The target, a hemerythrin domain-containing protein from Vogesella: MNLHEYLIAAHRRCRLLLGEVRHQVDGDAWVTAQQQCRALCVEMDGHFTDEEQILYPLFEQATAMPRGPTEIMRYEHDQMRELMEAMYQAISQQQRQRFDELADSLQQLLQQHNVKEESILYPFCQPGPAAMMALLADKPSDPA

The starting design, a 70-residue minibinder: MTKEELLRRVDEVYEEARDFAREHGDEELAEAADGLRRFRDFMADSAPSEEDAELLEFAIELLEFQMRRR

Backbone model:
Amino acid sequence: MNLHEYLIAAHRRCRLLLGEVRHQVDGDAWVTAQQQCRALCVEMDGHFTDEEQILYPLFEQATAMPRGPTEIMRYEHDQMRELMEAMYQAISQQQRQRFDELADSLQQLLQQHNVKEESILYPFCQPGPAAMMALLADKPSDPA
Amino acid sequence: MTKEELLRRVDEVYEEARDFAREHGDEELAEAADGLRRFRDFMADSAPSEEDAELLEFAIELLEFQMRRR
Repeated sequence: MNLHEYLIAAHRRCRLLLGEVRHQVDGDAWVTAQQQCRALCVEMDGHFTDEEQILYPLFEQATAMPRGPTEIMRYEHDQMRELMEAMYQAISQQQRQRFDELADSLQQLLQQHNVKEESILYPFCQPGPAAMMALLADKPSDPA
Repeated sequence: MTKEELLRRVDEVYEEARDFAREHGDEELAEAADGLRRFRDFMADSAPSEEDAELLEFAIELLEFQMRRR
């Protein structure tokens, strides 16, 4: 699995997990929704960290653009982290309307964010397969 | 630069990159050109922010840089 396939798979998993959290809230399954929201937060933060530690530096090095596009993407990561934290609190307090508003915002931002990465950044990030696959399998910030 | 001028510049760079990629058999450049077109279409259907316009300008520069390197 190359870097693109690894990261795109994470995009799909995050979208599916968000959908599962929304499904559980729709069914008033608050305990399950809270567990799934925690799993979503872990998955998204790990994915953001992979991009911040591996993908974005590769892009900056390959393009000689040290802060332009990747600074925008890092800012969006922080916005989504804030949305996820607020979503977790809304679930904990069983605030359906607030949760729905936050989940709508996260879903829209995530879709737009992923399109920008897949369309603009990923085409310029083609690492050597063996070295990058080994690094992704043994991530320094999240070894397991 | 106005939204219309930016989109027109994108269309020009896309056509150059598509033709360049075809002439050189460069699939990676073709994928980058397709990405630029998709993002251009995304911006044409919306009210782009200043950040979206800046990202599009960066994407144009990146594509032009890749053509010079190949």

The site on the target is mostly helical. One side runs from F59 and T63 through loop residues M65 and G68 to P69, I72, E76 and Q79. The other runs from Q111 through V115, K116, I120, P123 and F124 to Q126, mixing nonpolar side chains with polar and charged ones.

Every verdict on binding here comes from a prediction of the interface, so structures and outcomes alike are computed, not measured. Each trial mutates the baseline, meaning the best design so far. That is initially the starting design, which cannot be placed on the target with confidence.

Problem: Trial 1 makes the mutation F42K in the binder's second helix. What does trading an aromatic ring for a positive charge do?

Solution: Predicted affinity falls. Neither design docks reliably, so contacts cannot explain the loss. The starting design remains the baseline.

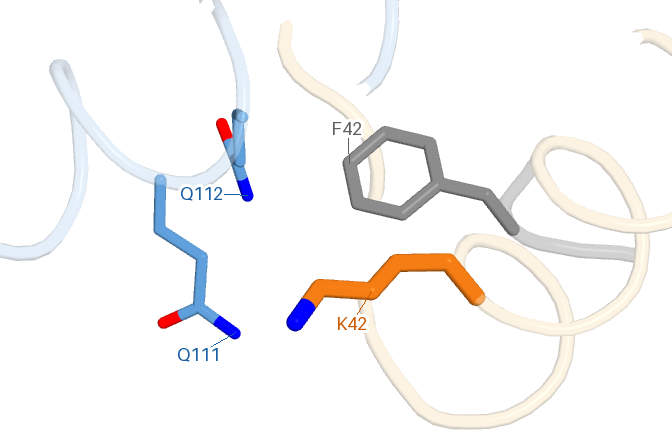
F42K, with the old side chain in gray, the new one in orange and target residues Q111 and Q112 in blue. Only one of the repeated predictions is pictured each time, with dashes for its possible hydrogen bonds; the description keeps to bonds found in a majority of the models.

Problem: How does A32S+F65M, spanning helices 2 and 3, fare in trial 2?

Solution: Computed binding stays about level. Adding a hydroxyl at position 32 and swapping a ring for a flexible chain at 65 leaves the binder without a dependable placement. Neither mutation is kept.

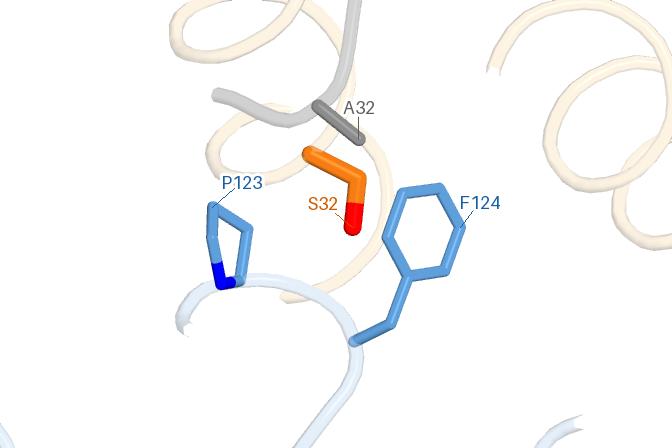
A32S beside target residues P123 and F124.

Problem: Trial 3 tries E28I in helix 2. What happens when an acid gives way to a branched hydrocarbon?

Solution: Predicted affinity rises. The binder now takes up a credible position, with its I28 resting against target Q126. Glutamate is costly to shield from water, so removing it may let this part of the helix approach the target. E28I enters the baseline.

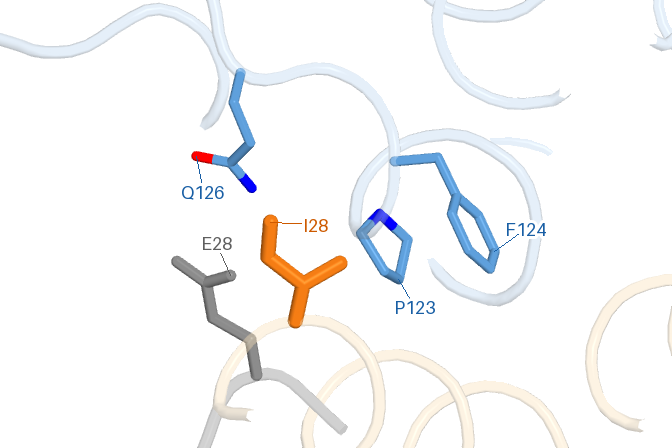
E28I with target residues P123, F124 and Q126.

Problem: Does the hydroxyl added by F58Y, in helix 3, matter in trial 4?

Solution: The variant outperforms the baseline in silico. The phenylalanine lies against target M65, G68 and P69, while the tyrosine keeps G68 and P69 and exchanges M65 for I72. Elsewhere, binder A32 loses its contact with target P123. A ring with a polar tip may sit more comfortably along this part of the site, and F58Y is carried forward.

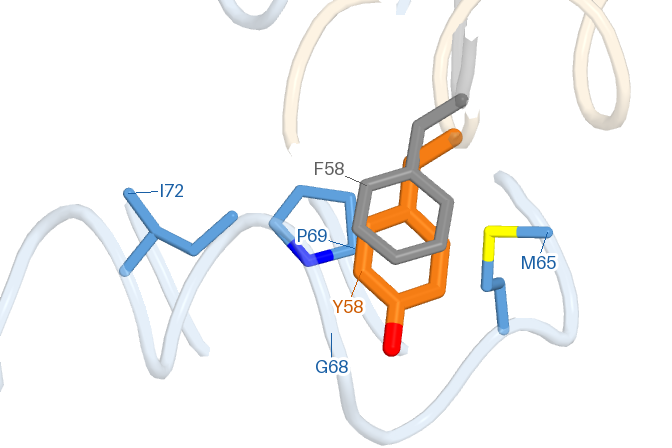
F58Y with target residues M65, G68, P69 and I72.

Problem: What comes of F65L, further along helix 3, in trial 5?

Solution: Predicted affinity hardly moves. Binder F65 only grazes target T63, and leucine makes no lasting contact, so there is probably little to lose. Binder Y58 picks up target M65 without evident benefit. The baseline stands.

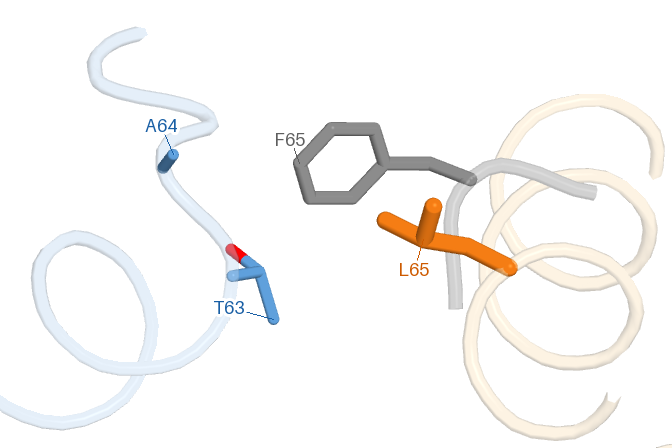
F65L near target residues T63 and A64.

Problem: Trial 6 puts asparagine into helices 2 and 3 with G35N+L63N. How does the design respond?

Solution: Computed binding goes down sharply, and the binder no longer docks convincingly. In the baseline, its G35 brushes target S119 and I120, and its L63 brushes target F124. A side chain at 35 may crowd a close approach, while a polar group at 63 may disturb nonpolar packing. Either could be responsible, and both are dropped.

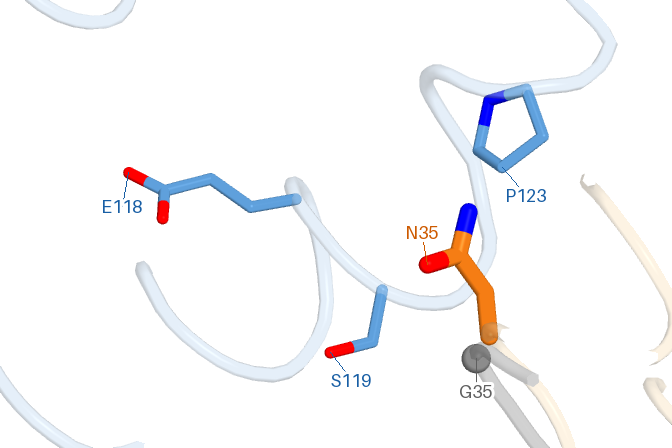
G35N with target residues E118, S119 and P123.

Problem: What is the effect of L55K+Q66M, both in helix 3, in trial 7?

Solution: Predicted affinity decreases steeply, and the binder's placement becomes uncertain. Binder L55 normally nestles among target P69, K116 and I120, whereas Q66 just skims target A62, T63 and F124. Lysine at 55 is the likelier cause, since it would bury a charge beside another lysine, but the trial does not separate the mutations. Neither is kept.

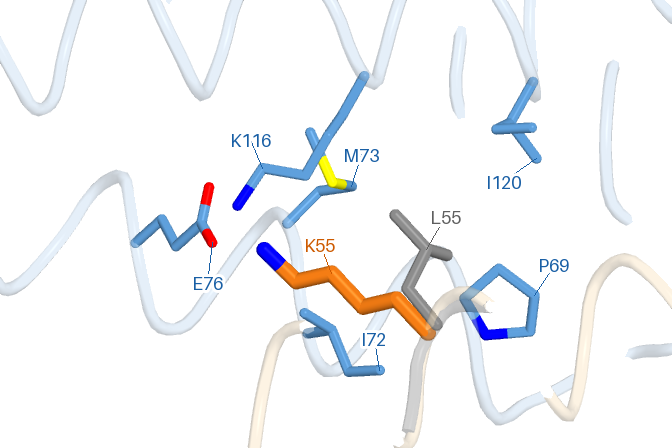
L55K laid onto the earlier design's pose, with target residues P69, I72, M73, E76, K116 and I120.

Problem: Trial 8 changes two acids in helix 3 through D52E+E54M. Where does that leave the design?

Solution: It underperforms in silico. Binder D52 forms a salt bridge with target K116, despite sitting near the negative charge of target E76, and the longer E52 keeps only a glancing contact with K116. Binder E54 leans on target I72, but M54 finds no regular partner.

Binder Y58 also loses target I72. New contacts from binder A32, F42 and Y58 to target P123, Q111 and M65, respectively, apparently fail to compensate. The original acids stay.

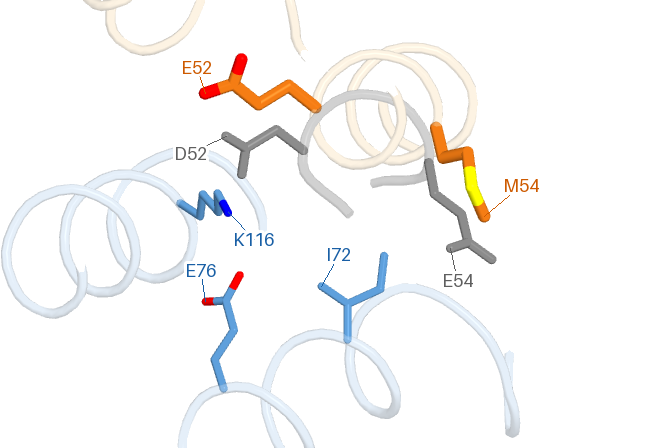
D52E+E54M with target residues I72, E76 and K116.

Problem: Does side-chain size matter when trial 9 makes I28A in helix 2?

Solution: Computed binding is essentially unchanged. In this baseline, binder I28 only lightly touches target P123 and Q126, and alanine still brushes P123. Binder Y58 gains target M65, and binder L63 settles against target F124. This suggests that E28I helped more by removing glutamate than by adding bulk. I28 is retained.

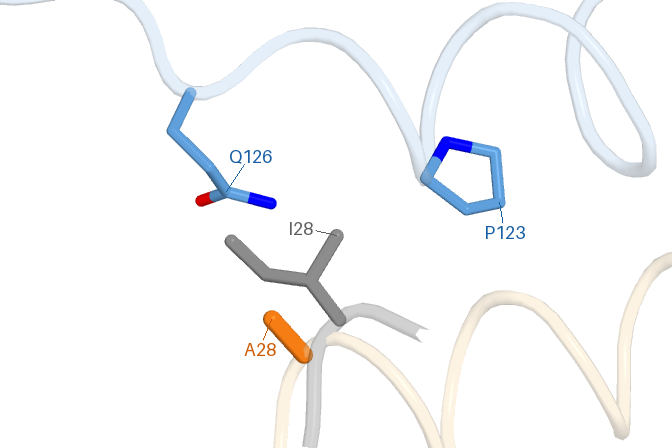
I28A beside target residues P123 and Q126.

Problem: In trial 10, E31D shortens an acid in helix 2. What follows?

Solution: The variant ties with the baseline in silico. Both side chains rest on target P123 and carry the same charge, so the extra length seems unimportant. E31 stays.

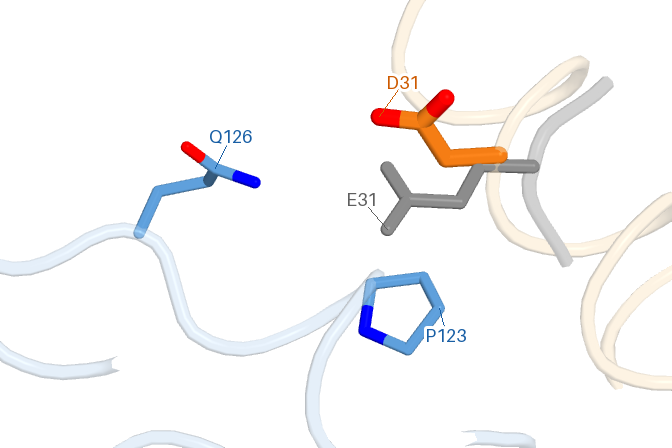
E31D with target residues P123 and Q126.

Problem: Trial 11 makes the end of helix 3 less polar with Q66M+R69L. Does that change anything?

Solution: Predicted affinity holds roughly steady. Binder M66 sits more firmly on target F124 than glutamine does, and binder Y58 gains target M65, but position 69 engages the target in neither form. The pair is not adopted. Its tolerance here does strengthen the suspicion that L55K drove the loss in trial 7.

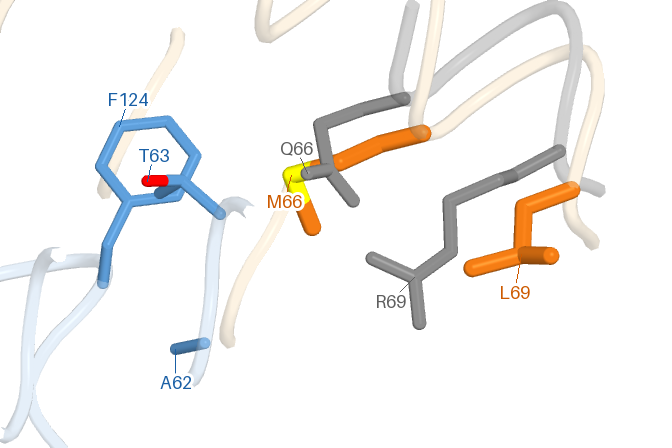
Q66M+R69L with target residues A62, T63 and F124.

Problem: What does A32S, in helix 2, do on its own in trial 12?

Solution: Computed binding goes down. Alanine and serine both lie against target F124, so the likely cost is chemical: a hydroxyl pressed onto a nonpolar ring gives up favorable contact with water. Trial 2 may have hidden this cost because there was no settled interface to disturb. A32 remains.

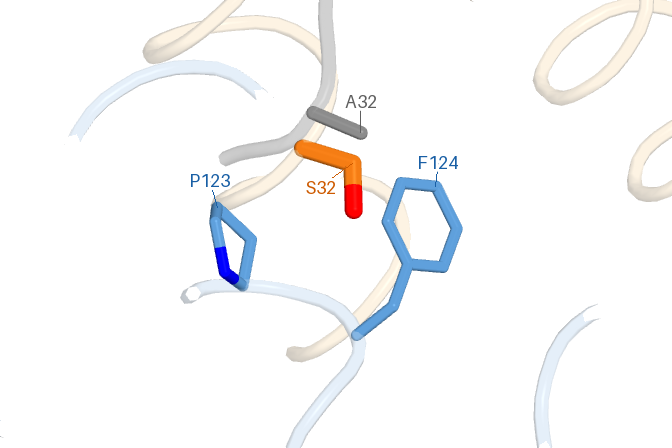
A32S with target residues P123 and F124.

Problem: Trial 13 combines a helix 2 mutation with a loop mutation, M43I+A47P. How does it compare?

Solution: Predicted affinity increases. Neither position keeps up contact with the target before or after, though binder F42 gains a contact with target Q111. Proline might stiffen the loop, or isoleucine might adjust the binder's internal packing, but the contacts do not settle the cause. Both mutations join the baseline.

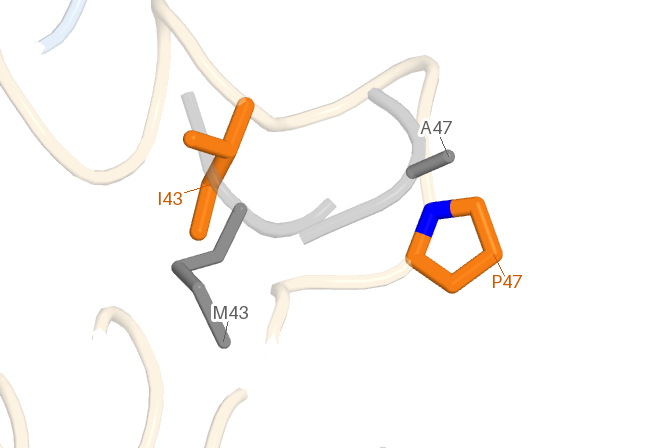
M43I+A47P, with no target residue close enough to be drawn.

Problem: How does E31D behave in trial 14, on this updated baseline?

Solution: Once again, computed binding barely shifts. Aspartate meets target P123 just as glutamate does, supporting the idea that either length suits this helix 2 position. The baseline keeps E31.

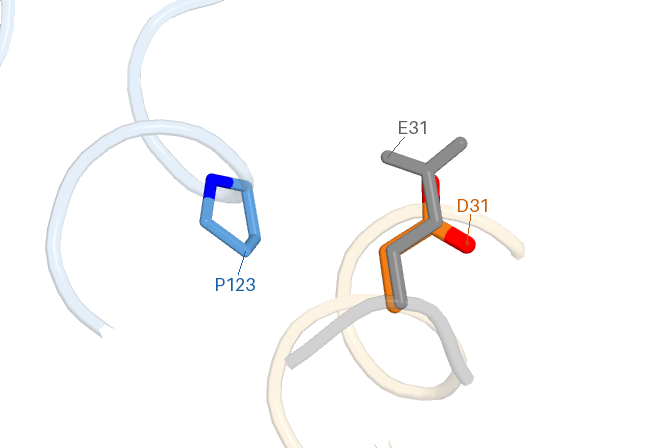
E31D beside target residue P123.

Problem: Trial 15 alters aromatic residues in helices 2 and 3 with F42E+Y58F. What is the result?

Solution: The variant underperforms in silico by a wide margin. Binder F42 covers target Q111, Q112 and V115, and glutamate holds on to none of them. Binder F58 keeps target P69 but shifts from G68 and I72 to I120 and L121.

Elsewhere, binder I28 and F39 gain target F124 and V115, respectively, binder Q66 hydrogen-bonds to the backbone of target T63, and binder D52 is no longer near target E76. These changes do not rescue the design. Both mutations may hurt, given the charge at 42 in trial 1 and the preference for tyrosine in trial 4. Both are discarded.

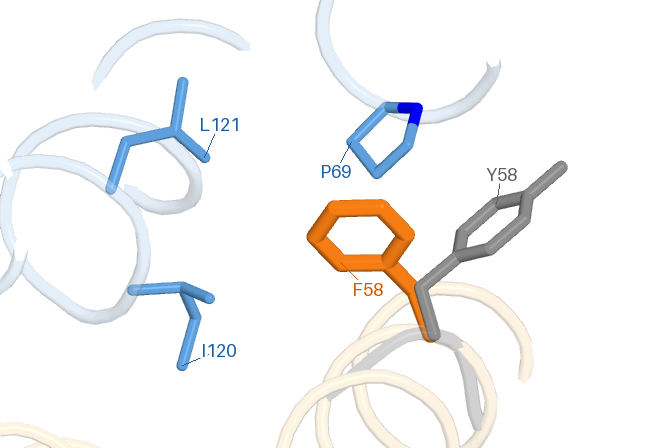
Y58F, with the old binder laid onto the new pose, and target residues P69, I120 and L121.

Problem: What happens in trial 16, when A59F puts a large ring in the middle of helix 3?

Solution: Predicted affinity falls a long way. Binder A59 fits against target I120. The phenylalanine reaches target L121 as well, but binder L55 loses its own contact with I120. The ring probably wedges apart surfaces that a methyl group allows to meet, and alanine stays.

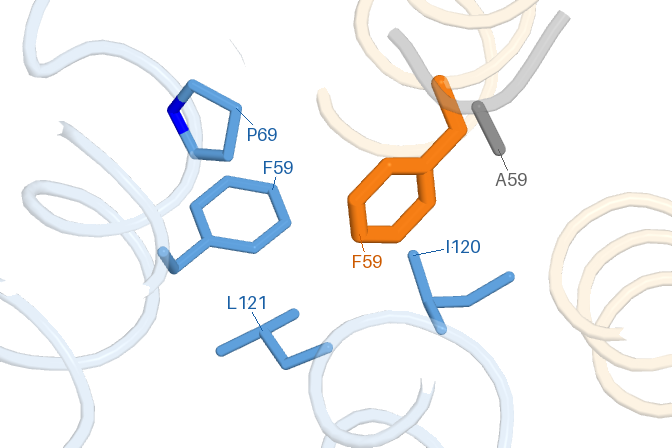
Binder mutation A59F with target residues F59, P69, I120 and L121.

Problem: Trial 17 moves a side-chain branch in helix 3 with L62I. Does the prediction distinguish the isomers?

Solution: Yes, computed binding goes up. Both residues contact target F59, T63, M65 and F124, so the partners alone do not explain the gain. Isoleucine may simply match the shape of this largely nonpolar patch better. L62I is carried forward.

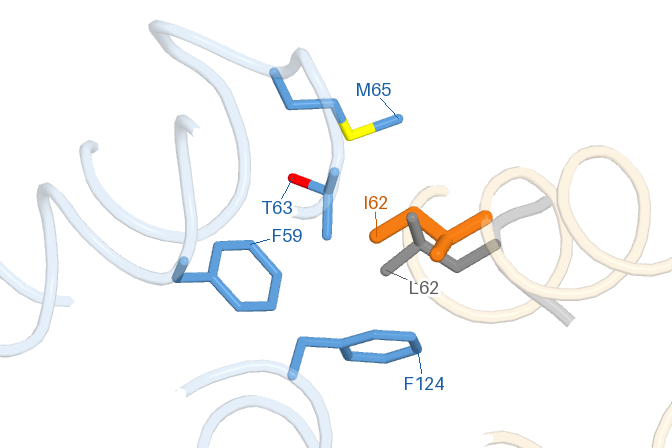
L62I among target residues F59, T63, M65 and F124.

Problem: How does the aromatic-to-aliphatic swap Y58L, in helix 3, play out in trial 18?

Solution: Predicted affinity decreases. Binder Y58 now spans target M65, G68, P69 and I72, while leucine reaches only G68 and P69. A broad ring seems to cover this surface in a way that a shorter side chain cannot. Y58 is retained.

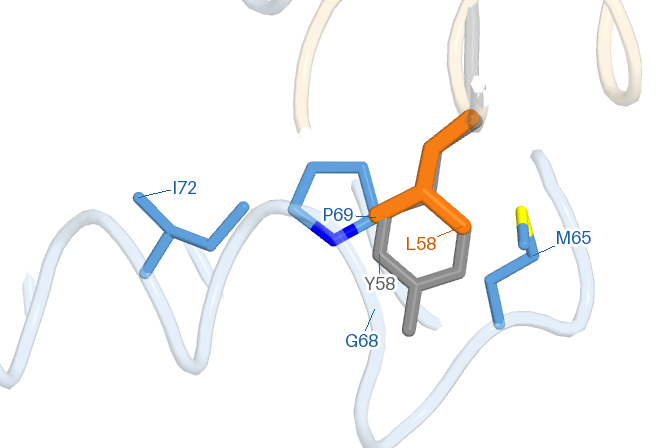
Y58L with target residues M65, G68, P69 and I72.

Problem: Trial 19 removes a charge and trims a side chain in helix 3 with E51N+L55V. What does the pair do?

Solution: It outperforms the baseline in silico. Binder N51 keeps glutamate's contact with target I72 and adds a hydrogen bond to target E76, plausibly because an amide can donate to an acid that glutamate would repel. Binder V55 keeps target K116 and I120 while trading P69 for I72, and binder F39 gains target V115. The credit cannot be divided, and both mutations are kept.

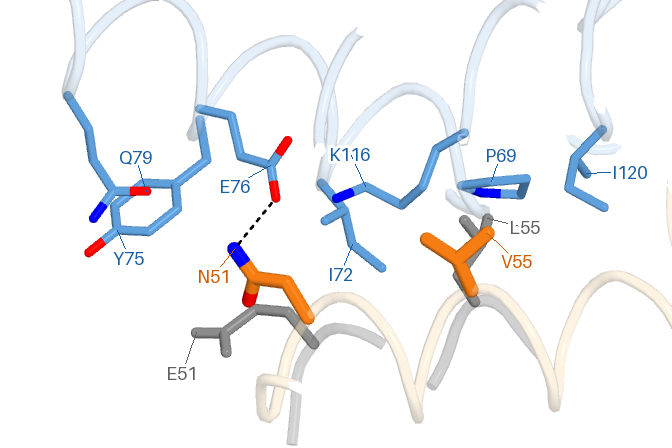
E51N+L55V with target residues P69, I72, Y75, E76, Q79, K116 and I120.

The best design overall carries E28I+M43I+A47P+E51N+L55V+F58Y+L62I. It has a confidently modelled interface and far outperforms the starting design in silico.

Its sequence: MTKEELLRRVDEVYEEARDFAREHGDEILAEAADGLRRFRDFIADSPPSENDAEVLEYAIEILEFQMRRR

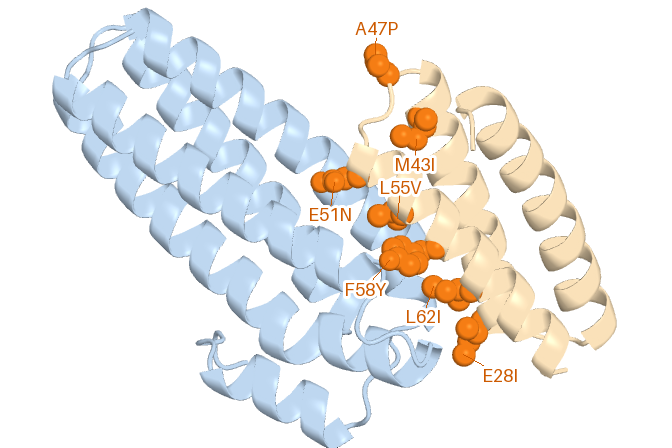
The whole final complex, with the target in pale blue, the binder in pale orange and side chains that differ from the start as orange spheres.

For this target, the predictions favor a closely fitted, mostly nonpolar face built from two binder helices. On helix 3, they favor tyrosine at 58 across target M65, G68, P69 and I72, and isoleucine at 62 against target F59, T63, M65 and F124. Position 59 does better small, with alanine on target I120, and position 55 suits a modest aliphatic residue such as valine.

Polar residues border that core. In the best model, binder N51 hydrogen-bonds to target E76 and binder D52 forms a salt bridge with target K116. Binder E54 and E61 lie against target I72 and M65, respectively, although position 61 is untested.

On helix 2, the predictions favor phenylalanine at 42 over target Q111, Q112 and V115, alanine at 32 against target F124, and isoleucine or alanine rather than glutamate at 28. Binder F39, also untested, covers target V115, K116 and I120, while either acid serves at binder position 31. Away from the interface, M43I+A47P helps as a pair, whereas the mutations tried at 65 and 69 bring no clear gain.

The predictions argue against a charge at binder position 42, a hydroxyl at 32, a bulky ring at 59 and leucine at 58. With less certainty, because these mutations come in pairs, they also disfavor lysine at 55, asparagine at 35 and 63, and replacing D52 and E54 together.